The target was 4a-hydroxytetrahydrobiopterin dehydratase from Sediminibacterium.

Target sequence: MKCLNADEVIKHMTVLDPSWELHVNAIQRKFVFKDFKNAFSFMSAVAAIAEKLNHHPDWTNNYNTVIIKLNTNDLGCLTELDFIFAREIDILN

Starting antibody Fv, with heavy and light chains each numbered sequentially: VH: QVQLQQSGAELMKPGASVKISCKATGYSITSYFLEWVKQRPGHGLEWIGEILPLIGKPHYNEKFKGKATFTADKSSNTAYMQLSSLTSEDSAVYYCARLRSSNSEDGAYWGQGTSVTVSS VL: DIKMTQSPSSMYASLGERVTITCKASQDINNLVNWFQQKPGKSPKTLIYRASNLADGVPSRFSGSGSGQDYSLTISSLEYEDMGIYYCLQLFNLPYTFGSGTKLEIK

Structure prediction before any mutation:
């Protein structure tokens, strides 16, 4: 698994939902739901993707709000796997 | 444009193994799940499993565990499914497909299918 | 495993009729259902993805609806070219599972 350079990161960002934000060595998106039940249902769906990829998010949930932050923590960078995960999350939403 | 081209029809004897290829053009197979699907007359469509070539980890439908084996060759942009210990129940059309694609194009890309016939 | 109960298994309909095919999932699948059309000797063709999104190049007479466990494919005005077998597929949880199919024939 290789760290992506800045040009590669920019290319991958263009195919994601515009709500994904580039942070230092990470990408992040905030999701707001009608209630906690819908937020938790979404998190459960994301968890299933995480298990398929063997790649897990850094995320928080407050009531109806979920913030998902993706990076490849072992490498301290963004990798192609982070962008695969983001695309899979876009499919859910 | 994305295309999935499968290897040709196979006539096989019981107990043999067969390897079906699925060559992608128009995208790199490394970053997308590739699905394998079985179709027998009267049995509809059955999902065999999937592979994400980047991590090389397949997921099999339990029904096909031990029957099907998935591999991929990144340099030739080709995925493979091997079917072992063939029986008449393995006679079917087999598809490769990219079913989890983005919203900006068709929702799925299917290979043309590979017919496998196992003689009794 | 998630069961996809598709109905009807077959039907006859007249040109210009409104046709509805349903799939019921054994659990909530978060709209992760695709609909496919298959004509004899051909590979499947995607009509609808994620419950309600029309695939590129598919005529607007096709539509998808539903949520939770209950999903439908509708053809607003049936045409001869719509004959074939229709399948739903859930993509929510492994193993992915198809409905048993609906054979659509024109009277």
């Amino acid at each position: 698994m290789k760290c992506l350079n800045a040009d590669e990161v920019i290319k991958h960002m263009t195919v994601l939902d515009p709500s994904w934000e580039l942070h230092v060595n990470a990408i992040q998106r905030k999701f707001v739901f009608k209630d906690f039940k819908n937020a938790f249902s979404f998190m459960s769906a994301v968890a299933a993707i995480a298990e398929k990829l063997n790649h897990h998010p850094d995320w928080t949930n407050n009531y109806n709000t979920v913030i998902i932050k993706l990076n490849t923590n072992d490498l301290g960078c963004l990798t192609e796997l982070d962008f695969i995960f983001a695309r899979e999350i876009d499919i859910l939403n | 444009q994305v295309q999935l081209q499968q290897s040709g029809a196979e006539l096989m004897k019981p107990g043999a193994s067969v390897k079906i290829s699925c060559k992608a053009t128009g995208y790199s197979i490394t970053s997308y799940f590739l699905e394998w699907v079985k179709q027998r007359p009267g049995h509809g469509l059955e999902w065999i499993g999937e592979i994400l070539p980047l991590i090389g980890k397949p997921h099999y439908n339990e029904k096909f565990k031990g029957k099907a084996t998935f591999t991929a060759d990144k340099s030739s942009n080709t995925a493979y499914m091997q079917l072992s210990s063939l029986t008449s129940e393995d006679s079917a059309v087999y598809y490769c497909a990219r079913l989890r694609s983005s919203n900006s194009e068709d929702g799925a890309y299917w290979g043309q299918g590979t017919s496998v016939t196992v003689s009794s | 495993d998630i069961k996809m109960t598709q109905s009807p298994s077959s039907m006859y309909a007249s040109l210009g009729e409104r046709v509805t095919i349903t799939c019921k999932a054994s659990q909530d699948i978060n709209n992760l259902v695709n609909w496919f059309q298959q004509k004899p000797g051909k590979s499947p063709k995607t009509l609808i993805y994620r419950a309600s999104n029309l695939a590129d190049g598919v005529p607007s007479r096709f539509s998808g609806s539903g949520s939770g466990q209950d999903y439908s494919l509708t053809i607003s005005s049936l045409e001869y070219e719509d004959m074939g077998i229709y399948y739903c597929l859930q993509l929510f949880n492994l193993p992915y599972t198809f409905g048993s199919g609906t054979k659509l024939e024109i009277k």

None of these antibodies was made or assayed, so every structure and binding effect is a computed prediction.

The first candidate combined heavy I55Q, heavy R100N and light F92W, and it badly underperformed the starting design, our initial reference, in silico. Heavy I55 had rested against target L53 and L81, heavy R100 had formed a salt bridge with target E88, and light F92 had grazed target A45. The candidate could not be placed reliably. Losing both a hydrophobic contact and a charge pair may explain that, though no single swap could be blamed.

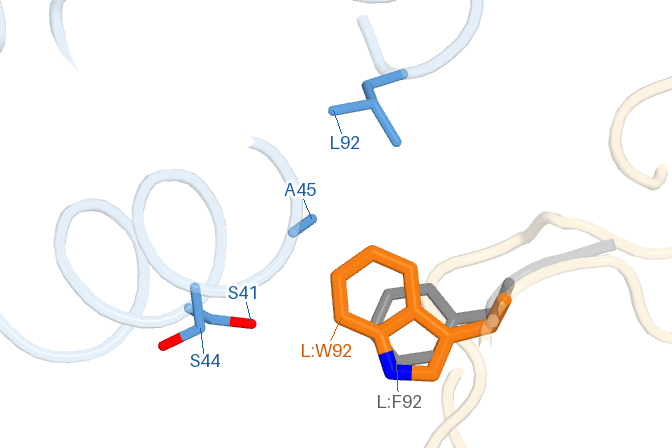
Light F92W is overlaid on the earlier pose near target S41, S44, A45 and L92, with the old side chain gray, the new one orange and target residues blue. Dashes in these pictures mark polar contacts in a single prediction; only those that persist from model to model count as bonds in the text.

Light L32R, on its own, was expected to reduce affinity sharply. In CDR-L1, the leucine had lain against target I91, and with arginine no dependable binding mode emerged. A long, charged side chain was probably a poor partner for that hydrophobic spot.

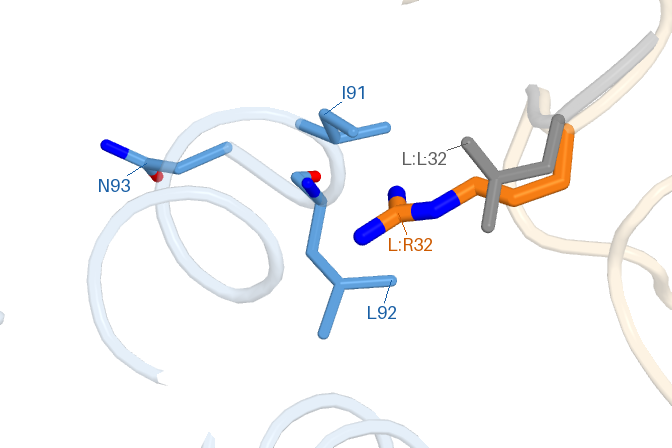
Light L32R is overlaid on the earlier pose beside target I91, L92 and N93.

For light N93I, the predicted effect was positive, and this candidate became the reference. Neither side chain kept a steady hold on the target from this CDR-L3 position, so the contacts left the gain unexplained.

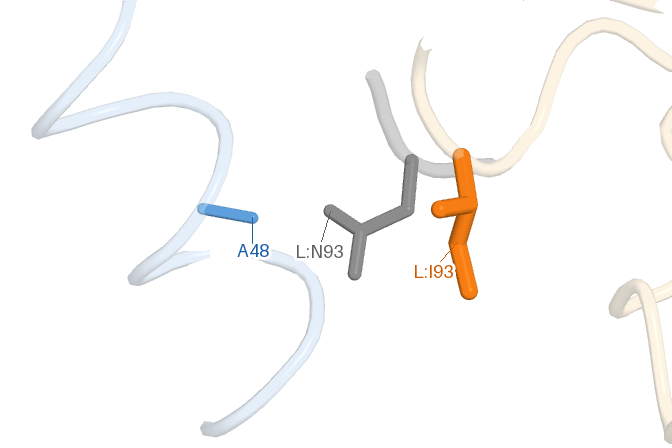
Light N93I is shown with target A48.

Heavy R100K, light R50K and light L94Q together left predicted affinity about level, and the reference stood. The heavy-chain lysine preserved the salt bridge to target E88. The light-chain lysine traded packing on target I91 for backbone hydrogen bonds to target D90 and I91. Light Q94 hydrogen-bonded to target K52, where leucine had only packed, but light Y96 lost its own bond to that residue. Gains and losses may have cancelled.

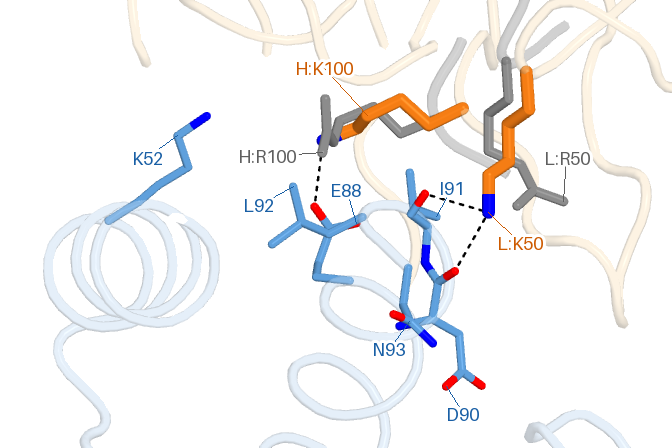
Heavy R100K and light R50K appear with target K52, E88, D90 and I91.

Next came heavy S102E with heavy N103V, a pair that underperformed in silico and was dropped. In CDR-H3, the serine had only brushed target R87 and I91, whereas glutamate pressed against both and formed a salt bridge with the arginine. Heavy position 103 had no steady contact either way. Meanwhile, light N30 lost its hydrogen bond to the backbone of target L92, so the new charge pair may have come at a cost elsewhere.

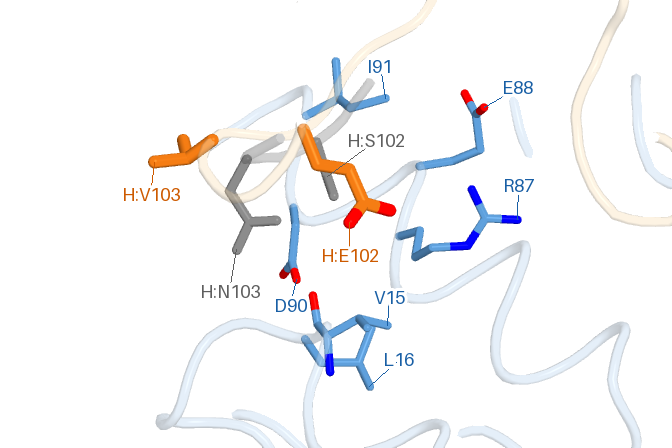
Heavy S102E and N103V are shown with target V15, R87, D90 and I91.

Pairing heavy L54R with light L32V had a strongly negative predicted effect. Heavy L54, in CDR-H2, had nestled among target M1, E80, L81 and I84, while light L32 had covered target I91. Both hydrophobic contacts were altered at once, and the modelled complex was too uncertain to apportion the damage.

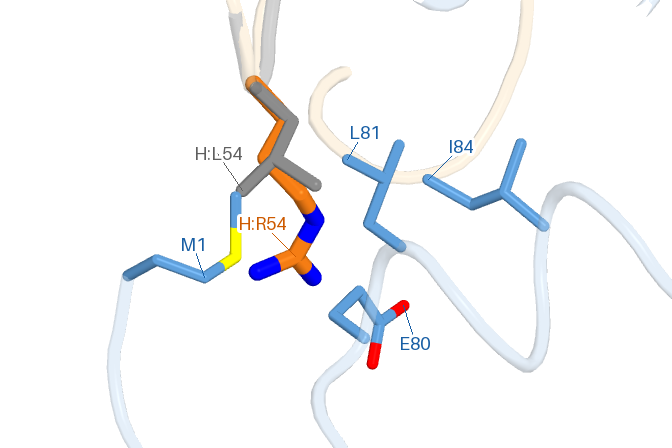
Heavy L54R is overlaid on the earlier pose among target M1, E80, L81 and I84.

Heavy F33Y with heavy S102N was expected to reduce affinity, and neither was kept. The CDR-H1 tyrosine met target K52, L53 and E88, just as phenylalanine had. The asparagine leaned on target D90 and I91, where serine had skimmed target R87 and I91. These contacts offered no clear cause, although burying an unpaired hydroxyl could have been costly.

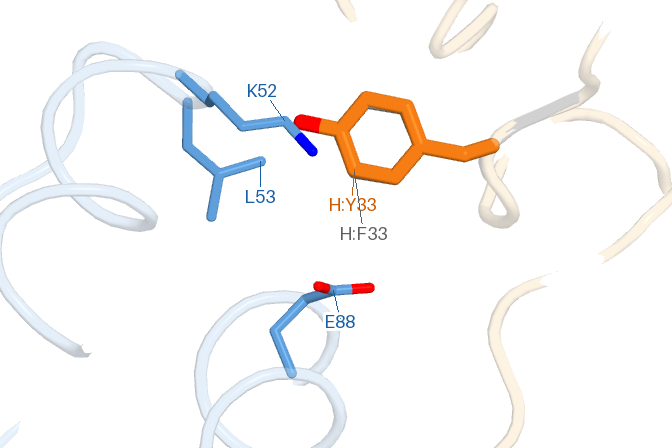
Heavy F33Y is shown against target K52, L53 and E88.

A candidate carrying heavy Y32L, F33L and S101G underperformed by a wide margin in silico. Heavy Y32 had lain against target R87, heavy F33 against target K52, L53 and E88, and heavy S101 just within reach of target I91. No trustworthy pose remained. Perhaps the leucines could not replace the broad aromatic faces, or glycine loosened CDR-H3.

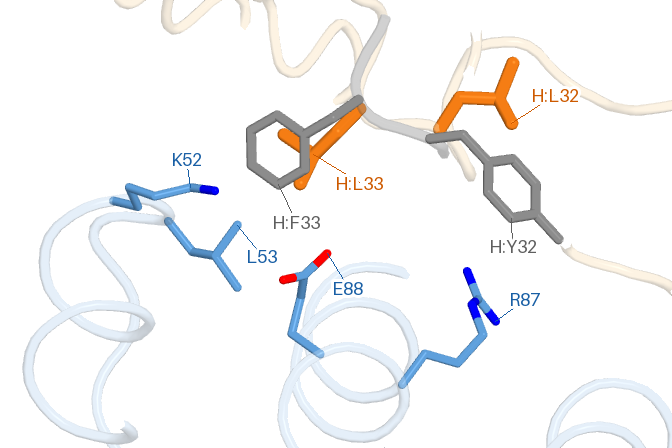
Heavy F33L and Y32L appear with target K52, L53, R87 and E88.

Heavy E105L with light L94D was expected to enhance affinity, and both entered the reference. Heavy position 105 had no stable target contact before or after. In CDR-L3, aspartate turned simple packing against target K52 into a salt bridge, and heavy R100 no longer sat close to that like-charged lysine. Better charge matching was a plausible cause, though neither swap was tried alone.

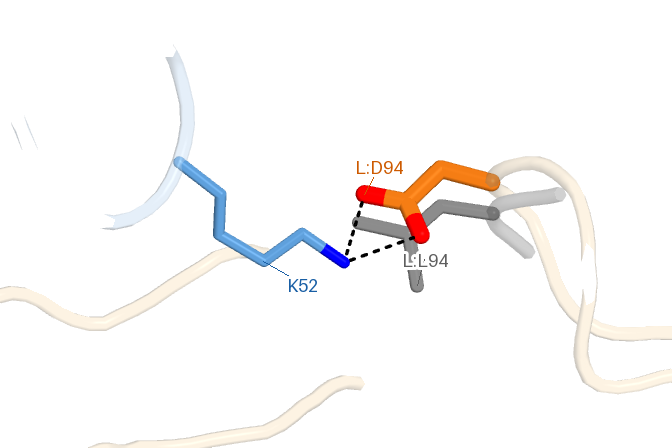
Light L94D is shown with target K52.

With heavy R100I alone, the predicted effect was severely negative. Arginine had both packed against target E88 and paired with its charge. Isoleucine could offer no such pairing, and the antibody had no credible placement, suggesting that this salt bridge anchored the interface.

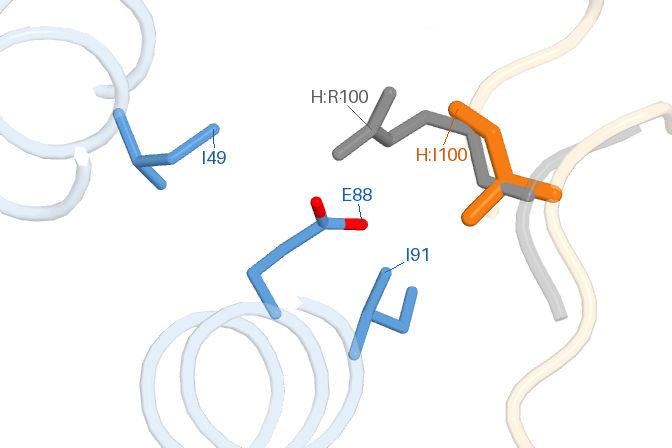
Heavy R100I is overlaid on the earlier pose near target I49, E88 and I91.

Heavy S31T, heavy L52F and light Y96W jointly matched the reference in silico, more or less, and were not adopted. Threonine lost the serine's hydrogen bond to target E80, and tryptophan lost the tyrosine's to target K52. Phenylalanine kept the leucine's contact with target I84 and added target L53, but neighboring heavy L54 came away from target E80, L81 and I84. The larger ring seemed to redistribute packing without improving it.

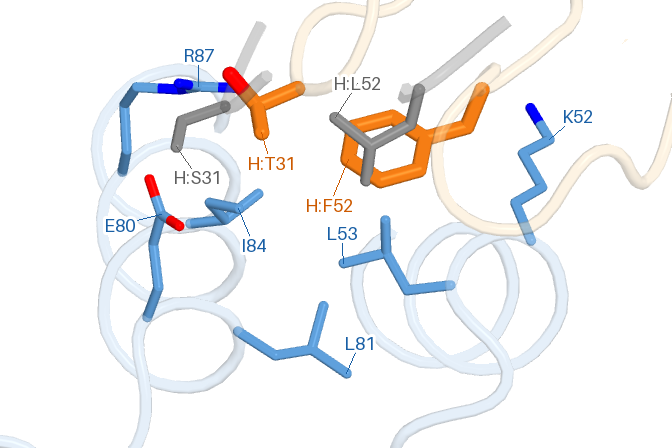
Heavy S31T and L52F appear with target L53, E80, I84 and R87.

The combination of heavy P58A, heavy S101Q and light F92L outperformed the reference in silico and replaced it. Heavy position 58 still had no steady contact, heavy position 101 still only grazed target I91, and light L92 touched target A45 and L92 more faintly than phenylalanine had. The benefit may have been indirect, since heavy S102 and light R50 both gained contact with target D90.

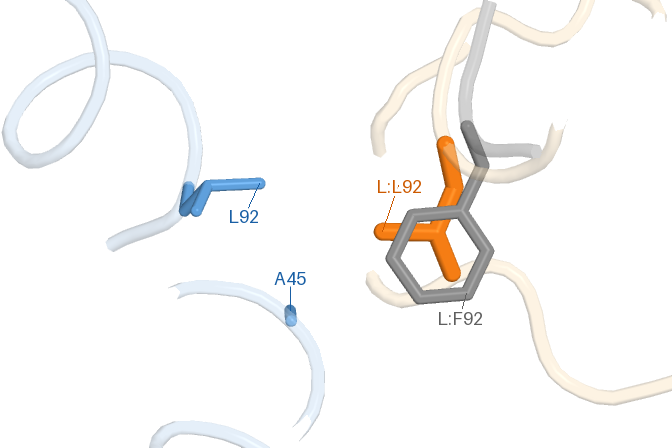
Light F92L is shown beside target A45 and L92.

Light L32R returned alongside light D94T, and the pair was expected to reduce affinity greatly. Arginine kept the leucine's contact with target I91 and reached target L92, but light N30 and R50 lost hydrogen bonds to the nearby target backbone. Threonine also gave up the aspartate's salt bridge to target K52. Either swap could have hurt, though the arginine had already fared poorly alone.

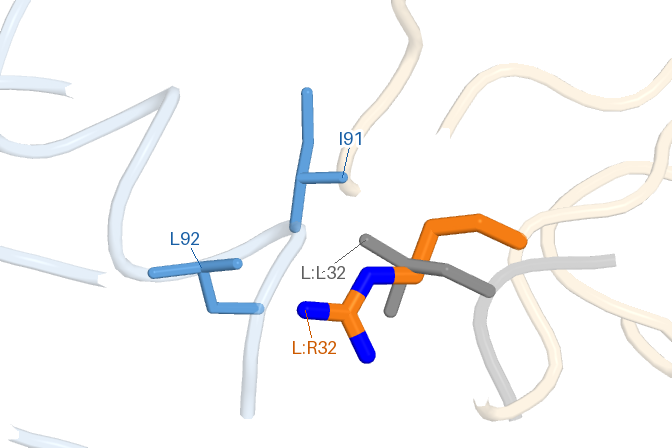
Light L32R is shown against target I91 and L92.

For heavy R100Y, heavy S102R and light L32E, the predicted effect was heavily negative. The original residues had supplied, respectively, the salt bridge to target E88, packing on target D90 and I91, and further cover for target I91. The new pose was unreliable, consistent with earlier losses on removing the charge at heavy 100 or introducing one at light 32.

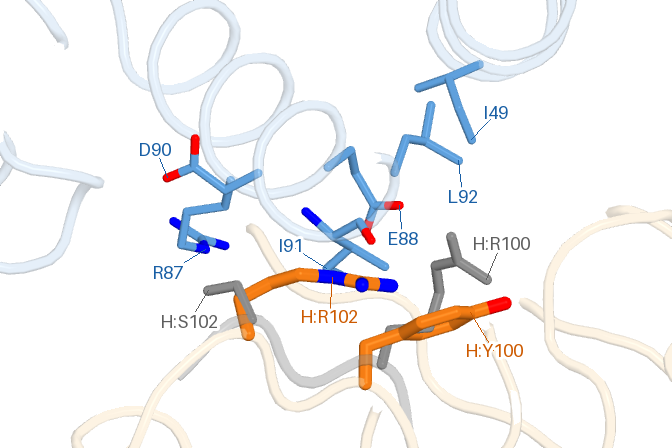
Heavy S102R and R100Y are overlaid on the earlier pose near target R87, E88, D90 and I91.

Heavy S31T by itself made little difference to predicted affinity, so serine stayed. Threonine still lay against target E80 and I84, and its backbone still bonded to target R87. The hydrogen bond to target E80 disappeared, which suggested it was dispensable.

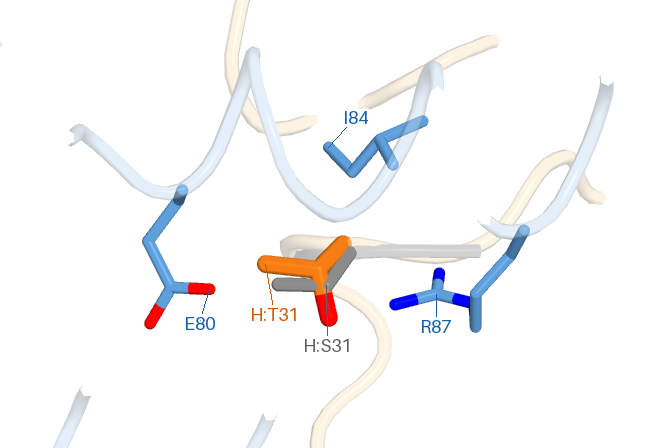
Heavy S31T appears with target E80, I84 and R87.

Heavy L54R, now alone, underperformed the reference in silico. Arginine retained the leucine's contacts with target M1 and I84 and formed a salt bridge with target E80, but let go of target L81. Heavy S31 also lost its packing on target E80 and I84. An exposed charge pair apparently did not repay the lost hydrophobic fit.

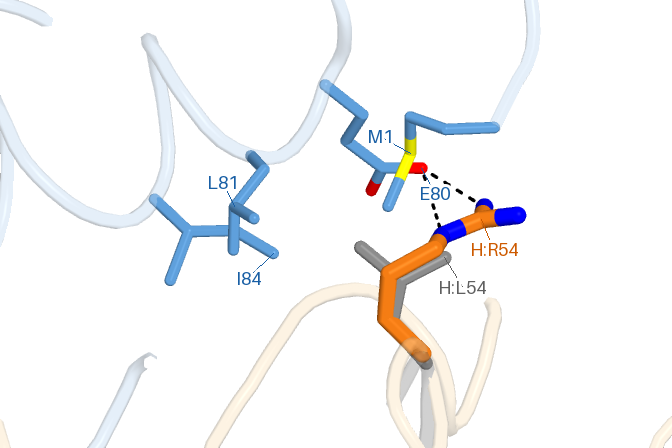
Heavy L54R is shown among target M1, E80, L81 and I84.

Heavy S102Y with light R50L had a negative predicted effect and was set aside. Where serine had met target D90 and I91, tyrosine spread over target R87, E88 and I91 and hydrogen-bonded to the glutamate. In CDR-L2, leucine still touched target I91 but could not reproduce the arginine's hydrogen bonds to the backbone of target D90, I91 and N93. That loss may have outweighed the tyrosine's gains.

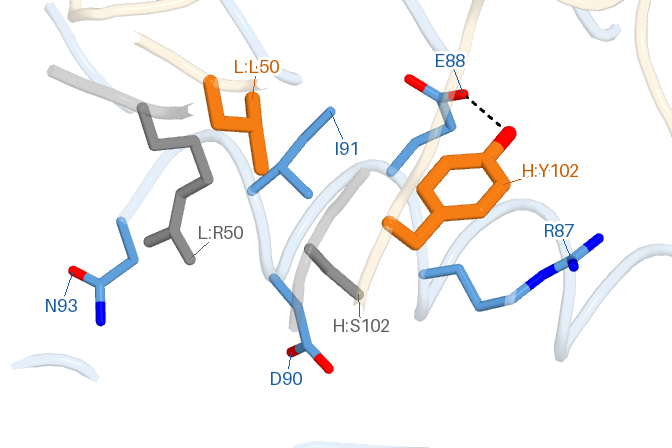
Heavy S102Y and light R50L appear with target R87, E88, D90, I91 and N93.

The best design overall carried heavy P58A, S101Q and E105L with light F92L, N93I and L94D. It far outperformed the start in silico, with a confidently modelled interface.

Final sequence: VH: QVQLQQSGAELMKPGASVKISCKATGYSITSYFLEWVKQRPGHGLEWIGEILPLIGKAHYNEKFKGKATFTADKSSNTAYMQLSSLTSEDSAVYYCARLRQSNSLDGAYWGQGTSVTVSS VL: DIKMTQSPSSMYASLGERVTITCKASQDINNLVNWFQQKPGKSPKTLIYRASNLADGVPSRFSGSGSGQDYSLTISSLEYEDMGIYYCLQLLIDPYTFGSGTKLEIK

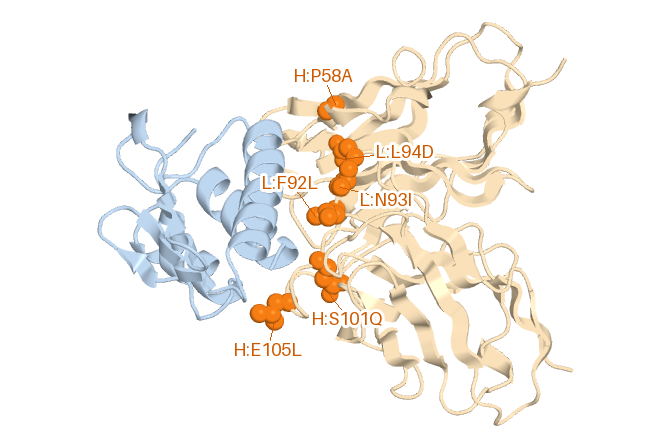
The final complex shows the target in pale blue, the binder in pale orange and side chains changed from the start as orange spheres.

Against this largely helical site, the predictions favored a positive side chain at heavy 100 facing target E88, and acidic residues at heavy 50 and light 94 around target K52. They favored aliphatic residues at heavy 54 and 55 over the patch formed by target L53, L81 and I84, and leucine at light 32 against target I91. The best design also kept aromatic rings at heavy 32 and 33, serine at heavy 102, and a basic hydrogen-bond donor at light 50 for the target's C-terminal backbone, although those positions were only varied in combination.

The predictions argued against removing the charge at heavy 100, placing arginine at heavy 54 or light 32, and probably enlarging heavy 102. A new salt bridge was not reliably favored when existing contacts were lost along with it.